The target is shikimate kinase, and the binder is a nanobody, a single-domain antibody fragment. Residues are numbered sequentially along each chain as shown, not by an antibody numbering scheme.

Target, shikimate kinase: MRNLILVGPMGAGKSTIGRLLAKELRLLFKDSDKEIELRCGANIPWIFDKEGEPGFRDREQAMIAELCALDGVVLATGGGAVMREANRQALHQGGRVIYLHASVEQQVGRTARDRNRPLLRTANPEATLRTLLETRDPLYREIADLVVETDERPPRMVVIDILERLQQLPPR

Starting nanobody: QVQLQESGGGLVQPGGSLRLSCAASGSAIRDYVMGWYRQPPGKQREWVATILSDGETFYADSVKGRFAISRDNAKNTVYLQMNDLKPEDTAVYYCNALRGLEQSWGQGTQVTVSS

In silico complex, binder last:
């Protein structure tokens, strides 16, 4: 097991859960969206605005490949990272993949004020989140070693659920 | 790195109590996530309890209120106090230590709850 990798929709708690996991395991925490912003010197909405979604996805693919080559990190990924096959392959090879699942209702409540999500700049964010989940859920499940429910659960309980289930996975 | 040895298992009647010990050597456990797991006859190993390095404890629903995990960092030992034992608690009990991405398992101690 080289890394722990968190995938899932926005609002599933990838950063919160990832930071807690990293703390408990004495590992570094990395967030691919944050790393893209640091390298670009711009936030994600700016990148989308200037380069479009394809430009962002190119940057995301390069960053995912780079971060998955590390050892001993907890990596949180953007919700759309799984859309490209190259990314799914890199994530699957990079470590144990944990799909943090959240219902659309939970996603709506948790993302209501998040301005770093260009895909939620629409008249109906709930419909957008539902379409995204329907499209992406099979792709998350394709690479996931574990699927973990986050609805109505304190982050510390999600962390313990992850830790105990990871220990019982067979070796790859 | 860390090596773990469980002890304290045995045969006990329903309603009885046992205290399991997990002695660690090779490394101090103060920074480890420590846990107890069990494998019932013919079943998969299942989680029982976890104690974090800061002392916070967590339990599986099936043992909550009956079992208590604790740690004594000075003795490099983790304990599992098991009260009000039931036949379904019969299993081999394993200690686990986790730090970073590496974990260590003990060899296990048998607990049998039978009249």
């Amino acid at each position: 097991m080289r890394n722990l990798i968190l995938v899932g929709p926005m609002g599933a708690g990838k950063s919160t859960i990832g930071r807690l996991l990293a703390k408990e395991l004495r590992l570094l925490f990395k967030d691919s969206d944050k790393e893209i912003e640091l390298r670009c010197g711009a936030n994600i909405p700016w990148i989308f605005d200037k380069e479009g979604e394809p430009g962002f996805r190119d940057r995301e693919q390069a960053m995912i490949a780079e971060l998955c080559a590390l050892d001993g990190v907890v990596l949180a990924t953007g919700g759309g990272a799984v859309m490209r096959e190259a990314n799914r392959q890199a994530l699957h090879q990079g470590g144990r993949v944990i799909y943090l699942h959240a219902s659309v209702e939970q996603q709506v409540g948790r993302t209501a004020r998040d301005r770093n999500r260009p895909l939620l700049r629409t008249a109906n964010p709930e419909a957008t989140l539902r379409t995204l989940l329907e499209t992406r859920d099979p792709l998350y499940r394709e690479i996931a070693d574990l699927v973990v429910e986050t609805d109505e659960r304190p982050p510390r309980m999600v962390v313990i659920d992850i830790l105990e289930r990871l220990q019982q996975l067979p070796p790859r | 790195q860390v090596q773990l040895q469980e002890s304290g298992g045995g045969l006990v009647q329903p309603g009885g109590s046992l205290r399991l010990s997990c002695a660690a050597s090779g490394s101090a456990i103060r920074d480890y996530v420590m846990g107890w797991y069990r494998q019932p006859p013919g079943k998969q190993r299942e989680w029982v309890a976890t104690i974090l390095s800061d002392g916070e404890t967590f339990y599986a629903d099936s043992v909550k209120g009956r079992f208590a995990i604790s740690r004594d960092n000075a003795k490099n030992t983790v304990y599992l106090q098991m009260n009000d034992l039931k036949p379904e608690d019969t299993a081999v009990y394993y200690c686990n230590a986790l730090r970073g991405l590496e974990q260590s398992w003990g060899q296990g101690t048998q607990v049998t709850v039978s009249s």

Everything below, structures and outcomes alike, was computed rather than measured: each complex was predicted, and each effect was judged from its modelled interface.

The first mutant changed Leu98 to Val, in the third binding loop (CDR3). So, the Leu98 to Val mutant versus the running best, which at this point was the starting nanobody: it was predicted to bind more weakly. Leu98 had rested against the target's Leu25. Val98 lost that partner and lay against the target's Gln167 instead. Valine is also nonpolar but shorter, so the likely cost was reach: one nonpolar side chain no longer met another. The starting design stayed the running best.

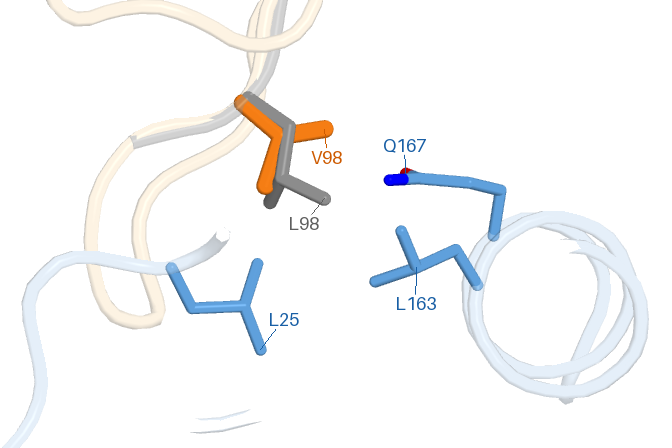
Leu98 to Val, with the old side chain in gray, the new one in orange and the target's Leu25, Leu163 and Gln167 in blue. Only one of the repeated predictions is pictured each time, with dashes for its possible hydrogen bonds; only those that persist from model to model count as bonds in the text.

Next came Glu102 to Arg, near the end of CDR3. Predicted affinity for the target following Glu102 to Arg, with the running best as reference, increased. The contacts do not explain why. Glu102 had no steady contact with the target, and neither did Arg102. The replacement did reverse a charge, from negative to positive, but nothing at the modelled interface shows how that helped. Arg102 was carried forward into the new running best.

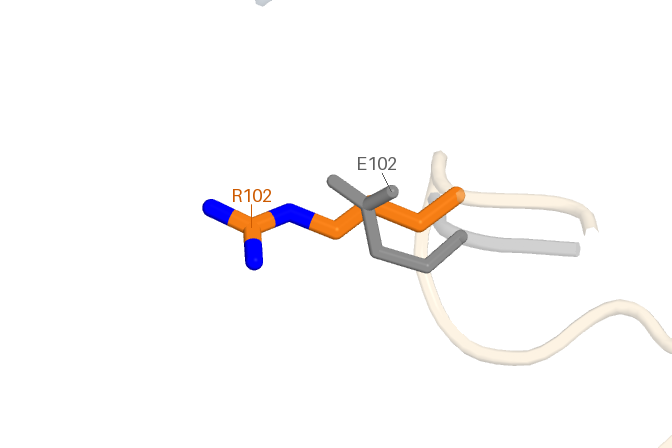
Glu102 to Arg, with no target residue close enough to be drawn.

The third mutant paired Phe58 to Thr, in the second binding loop (CDR2), with Gln103 to Pro in CDR3. Were the binder to take on both, the predicted result would be a loss of binding. Phe58 had covered the target's Arg156, Met157 and Ile160, while Thr58 reached only Ile160. At the other site, the side chain of Gln103 had hydrogen-bonded to the backbone of the target's Gln167, and Pro103 hardly met that residue. Proline's side chain cannot form hydrogen bonds, which probably accounts for the lost bond, though the pair does not show which replacement cost more. Neither was kept.

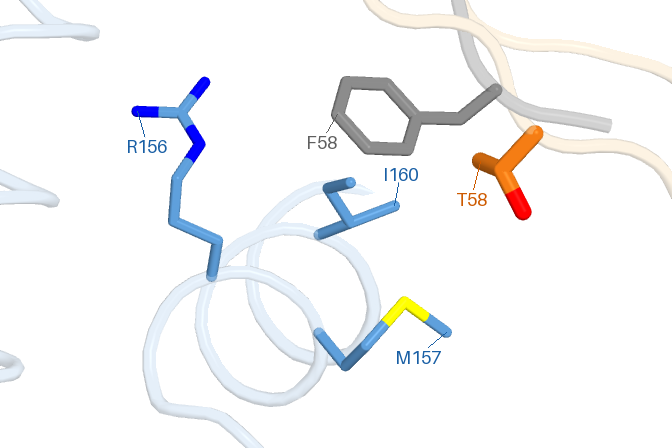
Phe58 to Thr, with the target's Arg156, Met157 and Ile160.

Leu52 to Thr, also in CDR2, was tried alone. Versus the running best, the Leu52 to Thr mutant was probably the weaker binder, by prediction. Leu52 had nestled against two target residues, Glu24 and Ile160. Thr52 kept Glu24 but lost Ile160. Threonine is smaller and carries a polar hydroxyl, so it is a poorer match for a nonpolar isoleucine, and that is the likely reason for the drop. Leu52 stayed in the running best.

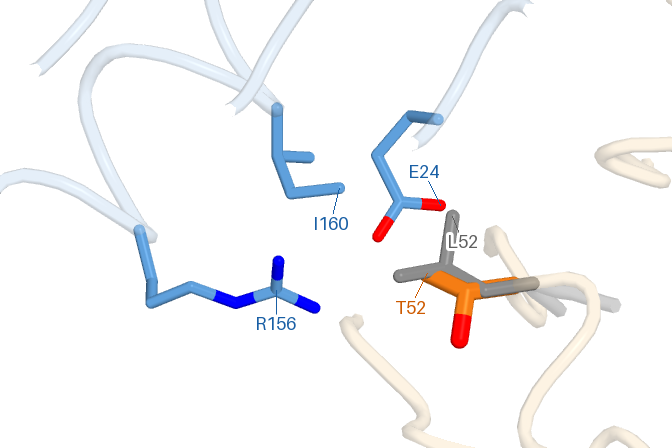
Leu52 to Thr, with the target's Glu24, Arg156 and Ile160.

The next mutant combined Asp31 to Glu, in the first binding loop (CDR1), with Asn96 to Arg at the start of CDR3. The verdict on this entry: a badly impaired binder, as predicted. Asp31 had formed a salt bridge with the target's Arg26. Glu31 has the same charge, yet only its backbone still bonded to Arg26. Asn96 had both touched and hydrogen-bonded to the target's Gln167, whereas Arg96 made only slight contact with Gln167 and Leu163. The binder's Tyr37 lost its own hydrogen bond to Gln167 as well. Arginine is much longer than asparagine and carries a charge, so it may simply not suit this spot, but the two replacements were not separated. The running best was unchanged.

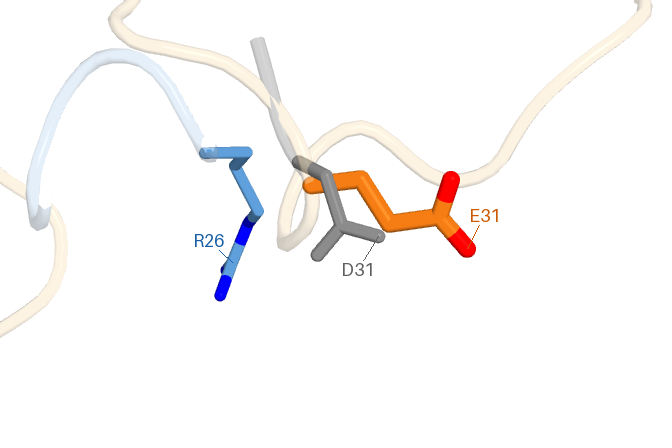
Asp31 to Glu, with the target's Arg26.

CDR1 then took two replacements at once, Asp31 to Tyr and Val33 to Glu. So, this double mutant versus the running best: it was predicted to bind far more weakly. In the running best, Asp31 held its salt bridge to the target's Arg26, and Val33 lightly touched the target's Glu24 and Gln167. The mutant's placement on the target could not be predicted reliably, so its new contacts cannot be read. One plausible problem is a charged side chain at position 33, where a small nonpolar one had been. Both replacements were dropped.

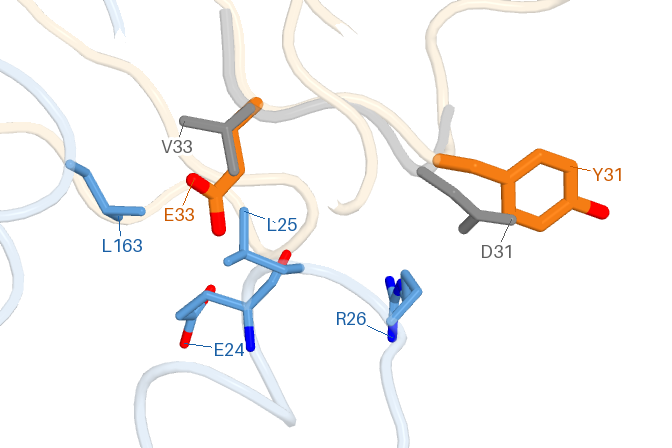
Asp31 to Tyr and Val33 to Glu, laid onto the earlier design's pose, with the target's Glu24, Leu25, Arg26 and Leu163.

Leu98 to Gly and Gly100 to Glu came together in CDR3. Predicted affinity following this pair, with the running best as reference, decreased sharply. Leu98 had been resting on the target's Leu25 and Gln167, and Gly100 had paired backbone to backbone with Leu25. No trustworthy position emerged for the mutant, so the fate of those contacts is unknown. Glycine has no side chain beyond a hydrogen, so the nonpolar cover that Leu98 gave was necessarily gone, which probably contributed. How much Glu100 added cannot be told. The running best kept Leu98 and Gly100.

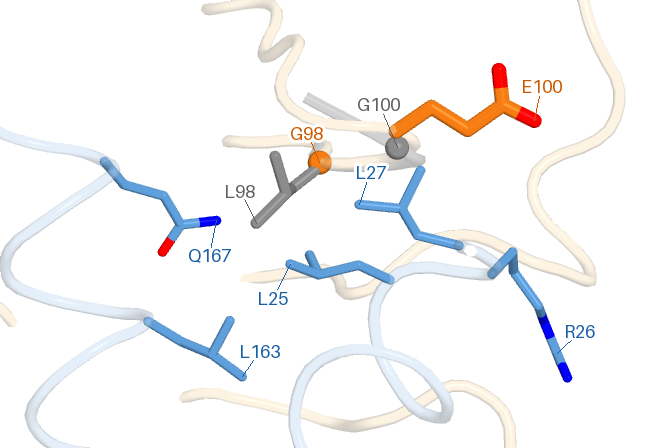
Leu98 to Gly and Gly100 to Glu, laid onto the earlier design's pose, with the target's Leu25, Arg26, Leu27, Leu163 and Gln167.

Another pair joined Phe58 to Leu in CDR2 with Asn96 to Tyr in CDR3. Were the binder to take on both, the predicted result would be a large loss of binding. Phe58 had spread over the target's Arg156, Met157 and Ile160, and Asn96 had hydrogen-bonded to Gln167. The model gave no dependable pose for the mutant, so neither new side chain can be assigned a contact. Tyr96, like Arg96 before it, is far bulkier than asparagine, and crowding is a reasonable suspicion. Leu58 may have mattered too. Phe58 and Asn96 both stayed.

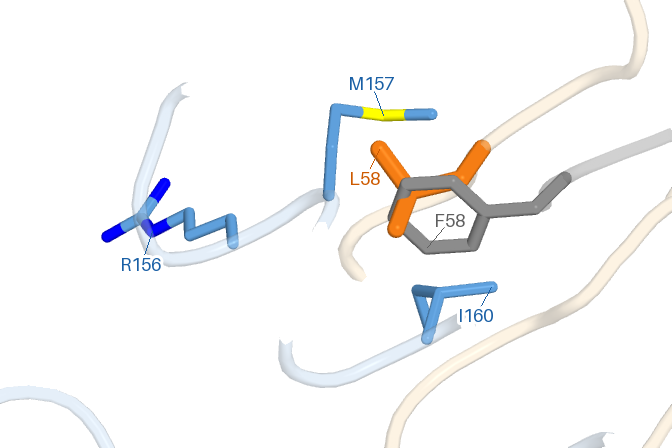
Phe58 to Leu, with the target's Arg156, Met157 and Ile160.

Asp31 to Asn and Leu52 to Ile were tried next, one in CDR1 and one in CDR2. Versus the running best, this mutant was probably the weaker binder, by prediction. Asn31 lost the salt bridge and only grazed the target's Arg26. Ile52 kept the target's Glu24 but lost Ile160, just as Thr52 had. Nearby, the binder's Ser53 switched its hydrogen bonding from Arg26 to Glu24. Isoleucine is as nonpolar as leucine but branches closer to the backbone, so shape may be what cost it the contact with Ile160. With two replacements, that remains a guess, and the running best stood.

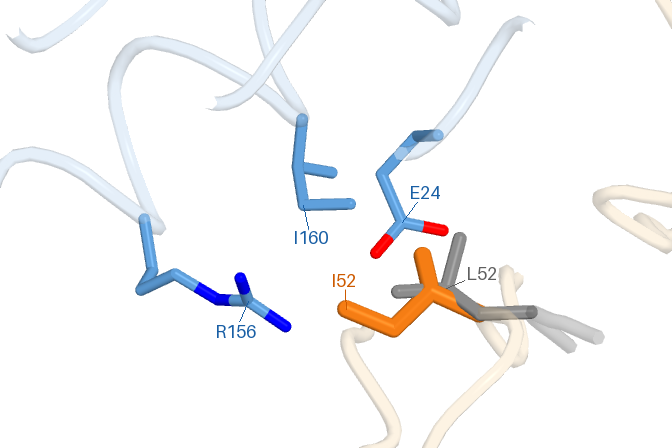
Leu52 to Ile, with the target's Glu24, Arg156 and Ile160.

The same two positions then took aromatic side chains, Asp31 to Phe and Leu52 to Tyr. The verdict on this entry: a severely impaired binder, again as predicted. Asp31's salt bridge to the target's Arg26 and Leu52's contacts with Glu24 and Ile160 were the features at stake. The complex could not be modelled with confidence, so what replaced them is unclear. Tyr52 is much larger than leucine and may not have fitted the space beside Ile160, but Phe31 changed at the same time. Neither was carried forward.

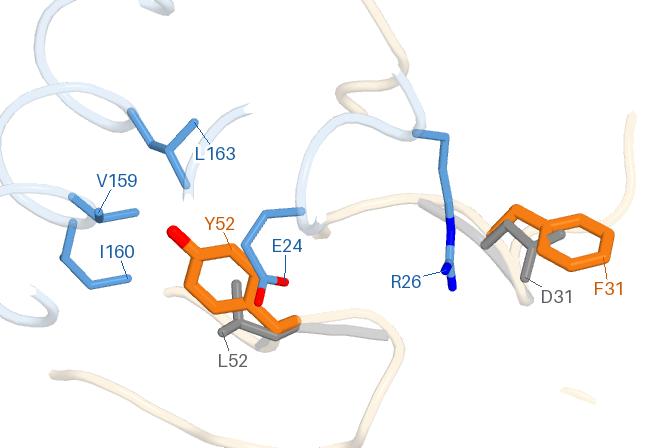
Asp31 to Phe and Leu52 to Tyr, laid onto the earlier design's pose, with the target's Glu24, Arg26, Val159, Ile160 and Leu163.

Back in CDR3, the next mutant carried Gly100 to Ala and Leu101 to Met. So, this mutant versus the running best: it was predicted to bind more weakly. Ala100 kept the backbone pairing with the target's Leu25. Leu101 had covered the target's Met1, Arg2, Asn3 and Leu27, while Met101 covered Met1, Leu4 and Leu27. Methionine is nonpolar too, but longer and more flexible, and it may have settled less well on this patch. The pair leaves the blame unassigned. Both original residues were retained.

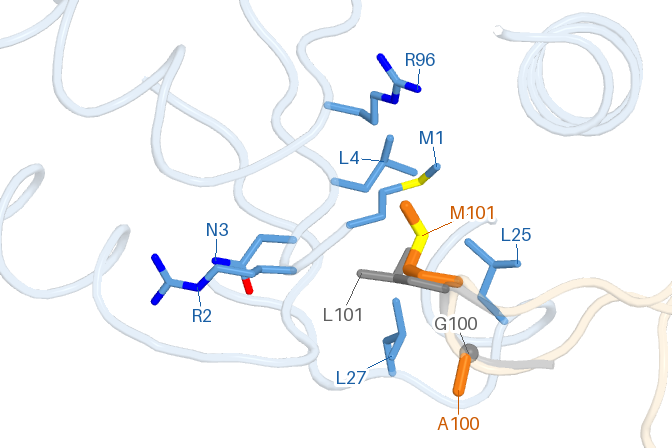
Gly100 to Ala and Leu101 to Met, with the target's Met1, Asn3, Leu4, Leu25 and Leu27 among the residues drawn.

Arg99 to Leu and Gly100 to Gln, neighbors in CDR3, were replaced together. Predicted affinity following this pair, with the running best as reference, increased. Arg99 had only brushed the target's Leu25 and Arg26, whereas Leu99 lay firmly against Arg26. Gln100 preserved the backbone pairing with Leu25, and its side chain added a hydrogen bond to the backbone of Arg26 and contact with Arg26 and Leu27. Removing one positive charge from beside another probably helped, though the gain belongs to the pair. Leu99 and Gln100 joined Arg102 in the running best.

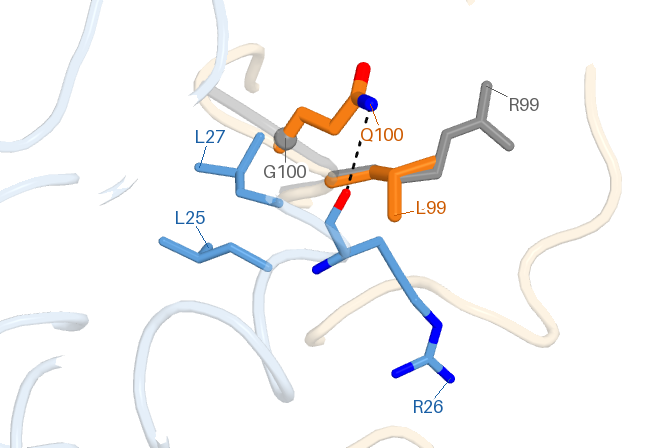
Arg99 to Leu and Gly100 to Gln, with the target's Leu25, Arg26 and Leu27.

Asp31 to Leu in CDR1 came with Gln103 to Ser in CDR3. Were the binder to take on both, the predicted result would be an improvement in binding. Leu31 gave up the salt bridge and barely met the target's Arg26. Ser103 still hydrogen-bonded to the target's Gln167, as Gln103 had. Serine is small but polar, which may be why the bond survived here when proline had lost it. The contacts do not show where the gain came from. Leu31 and Ser103 were carried forward.

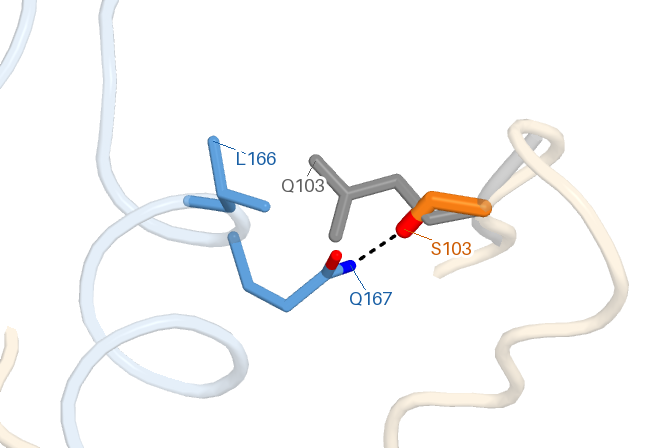
Gln103 to Ser, with the target's Leu166 and Gln167.

The following mutant changed Leu99 to Phe and Leu101 to Ser, both in CDR3. Versus the running best, it was probably the weaker binder, by prediction. Phe99 still covered the target's Arg26, much as Leu99 had. Leu101 had reached the target's Met1, Asn3 and Leu27, but Ser101 kept only Met1. A short, polar serine offers little to a largely nonpolar patch, so position 101 is the likelier source of the loss, though Phe99 is not cleared. The running best kept both leucines.

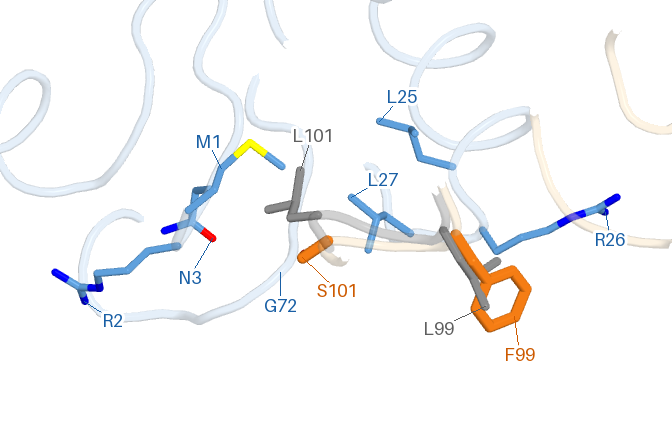
Leu99 to Phe and Leu101 to Ser, with the target's Met1, Asn3, Leu25, Arg26 and Leu27 among the residues drawn.

Leu31 to Ile and Gln100 to Tyr were next, in CDR1 and CDR3. The verdict on this entry: an impaired binder, as predicted, even though several contacts grew. Ile31 lay more closely on the target's Arg26. Tyr100 held the backbone pairing with Leu25 and covered Met1, Arg26 and Leu27. Against that, the binder's Ser53 lost its hydrogen bond to Arg26, and its Asp54 came near the target's Glu24. Two negative charges close together repel, which may be part of the answer. Leu31 and Gln100 remained.

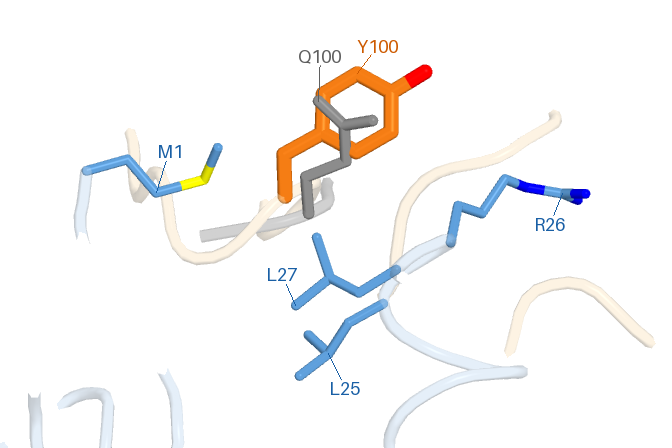
Gln100 to Tyr, with the target's Met1, Leu25, Arg26 and Leu27.

Val33 to Lys in CDR1 was combined with Leu99 to Trp in CDR3. So, this mutant versus the running best: it was predicted to bind more weakly. Val33 had scarcely met the target's Glu24, while Lys33 touched Leu163 and formed a salt bridge with Glu164. Trp99 still rested on Arg26, but the neighboring Gln100 lost its backbone pairing with Leu25. The new salt bridge apparently did not make up for that loss. The replacements were not tested apart, and neither was kept.

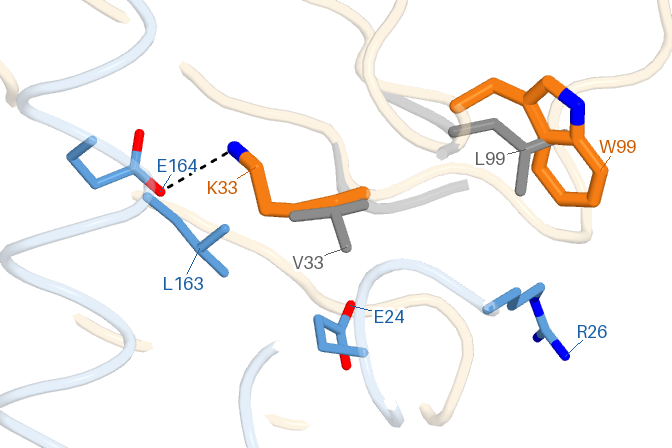
Val33 to Lys and Leu99 to Trp, with the target's Glu24, Arg26, Leu163 and Glu164.

The overall best was therefore the mutant that brought in Leu31 and Ser103, on top of Arg102, Leu99 and Gln100. It was predicted to be far better than the starting nanobody.

Final nanobody: QVQLQESGGGLVQPGGSLRLSCAASGSAIRLYVMGWYRQPPGKQREWVATILSDGETFYADSVKGRFAISRDNAKNTVYLQMNDLKPEDTAVYYCNALLQLRSSWGQGTQVTVSS

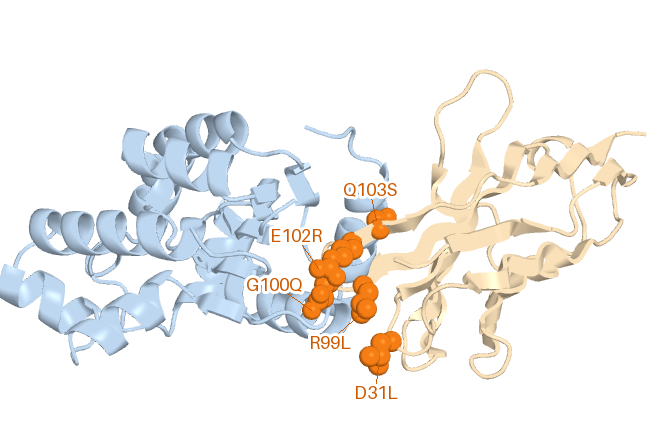
The whole final complex, with the target in pale blue, the binder in pale orange and the side chains that differ from the start as orange spheres.

What do the predictions favor against this target? First, nonpolar side chains of the right size. Leu98 on the target's Leu25 and Leu52 on its Ile160 have the clearest support, since shortening Leu98 to valine or swapping Leu52 for threonine was enough to weaken predicted binding. Leu101 over Met1, Asn3 and Leu27, and Phe58 over Met157 and Ile160, look similar, but their replacements were tested only in pairs.

Second, compact polar groups facing the target's Gln167. Asn96 hydrogen-bonds there, and both mutants with a bulky residue in its place fared far worse, each alongside another change. At position 103, serine appeared in a winning pair and proline in a losing one, which favors a side chain that can hydrogen-bond.

Third, a CDR3 tip that keeps its backbone pairing with Leu25. Gln100 did so while adding side-chain contacts, and Leu99 beside it suits Arg26 better than arginine seemed to. Larger aromatic residues at 99 and 100 came only in losing pairs.

Some lessons are looser. The salt bridge from Asp31 to Arg26 appears dispensable, since the best design lacks it. Charged residues at position 33 are best avoided, as both were in losing pairs. Arg102 helped on its own, for reasons the contacts do not reveal. Tyr37, Trp47 and Glu56, which meet Gln167, Ile160 and Arg156 respectively, were never varied, so keeping them is the cautious choice rather than a tested one.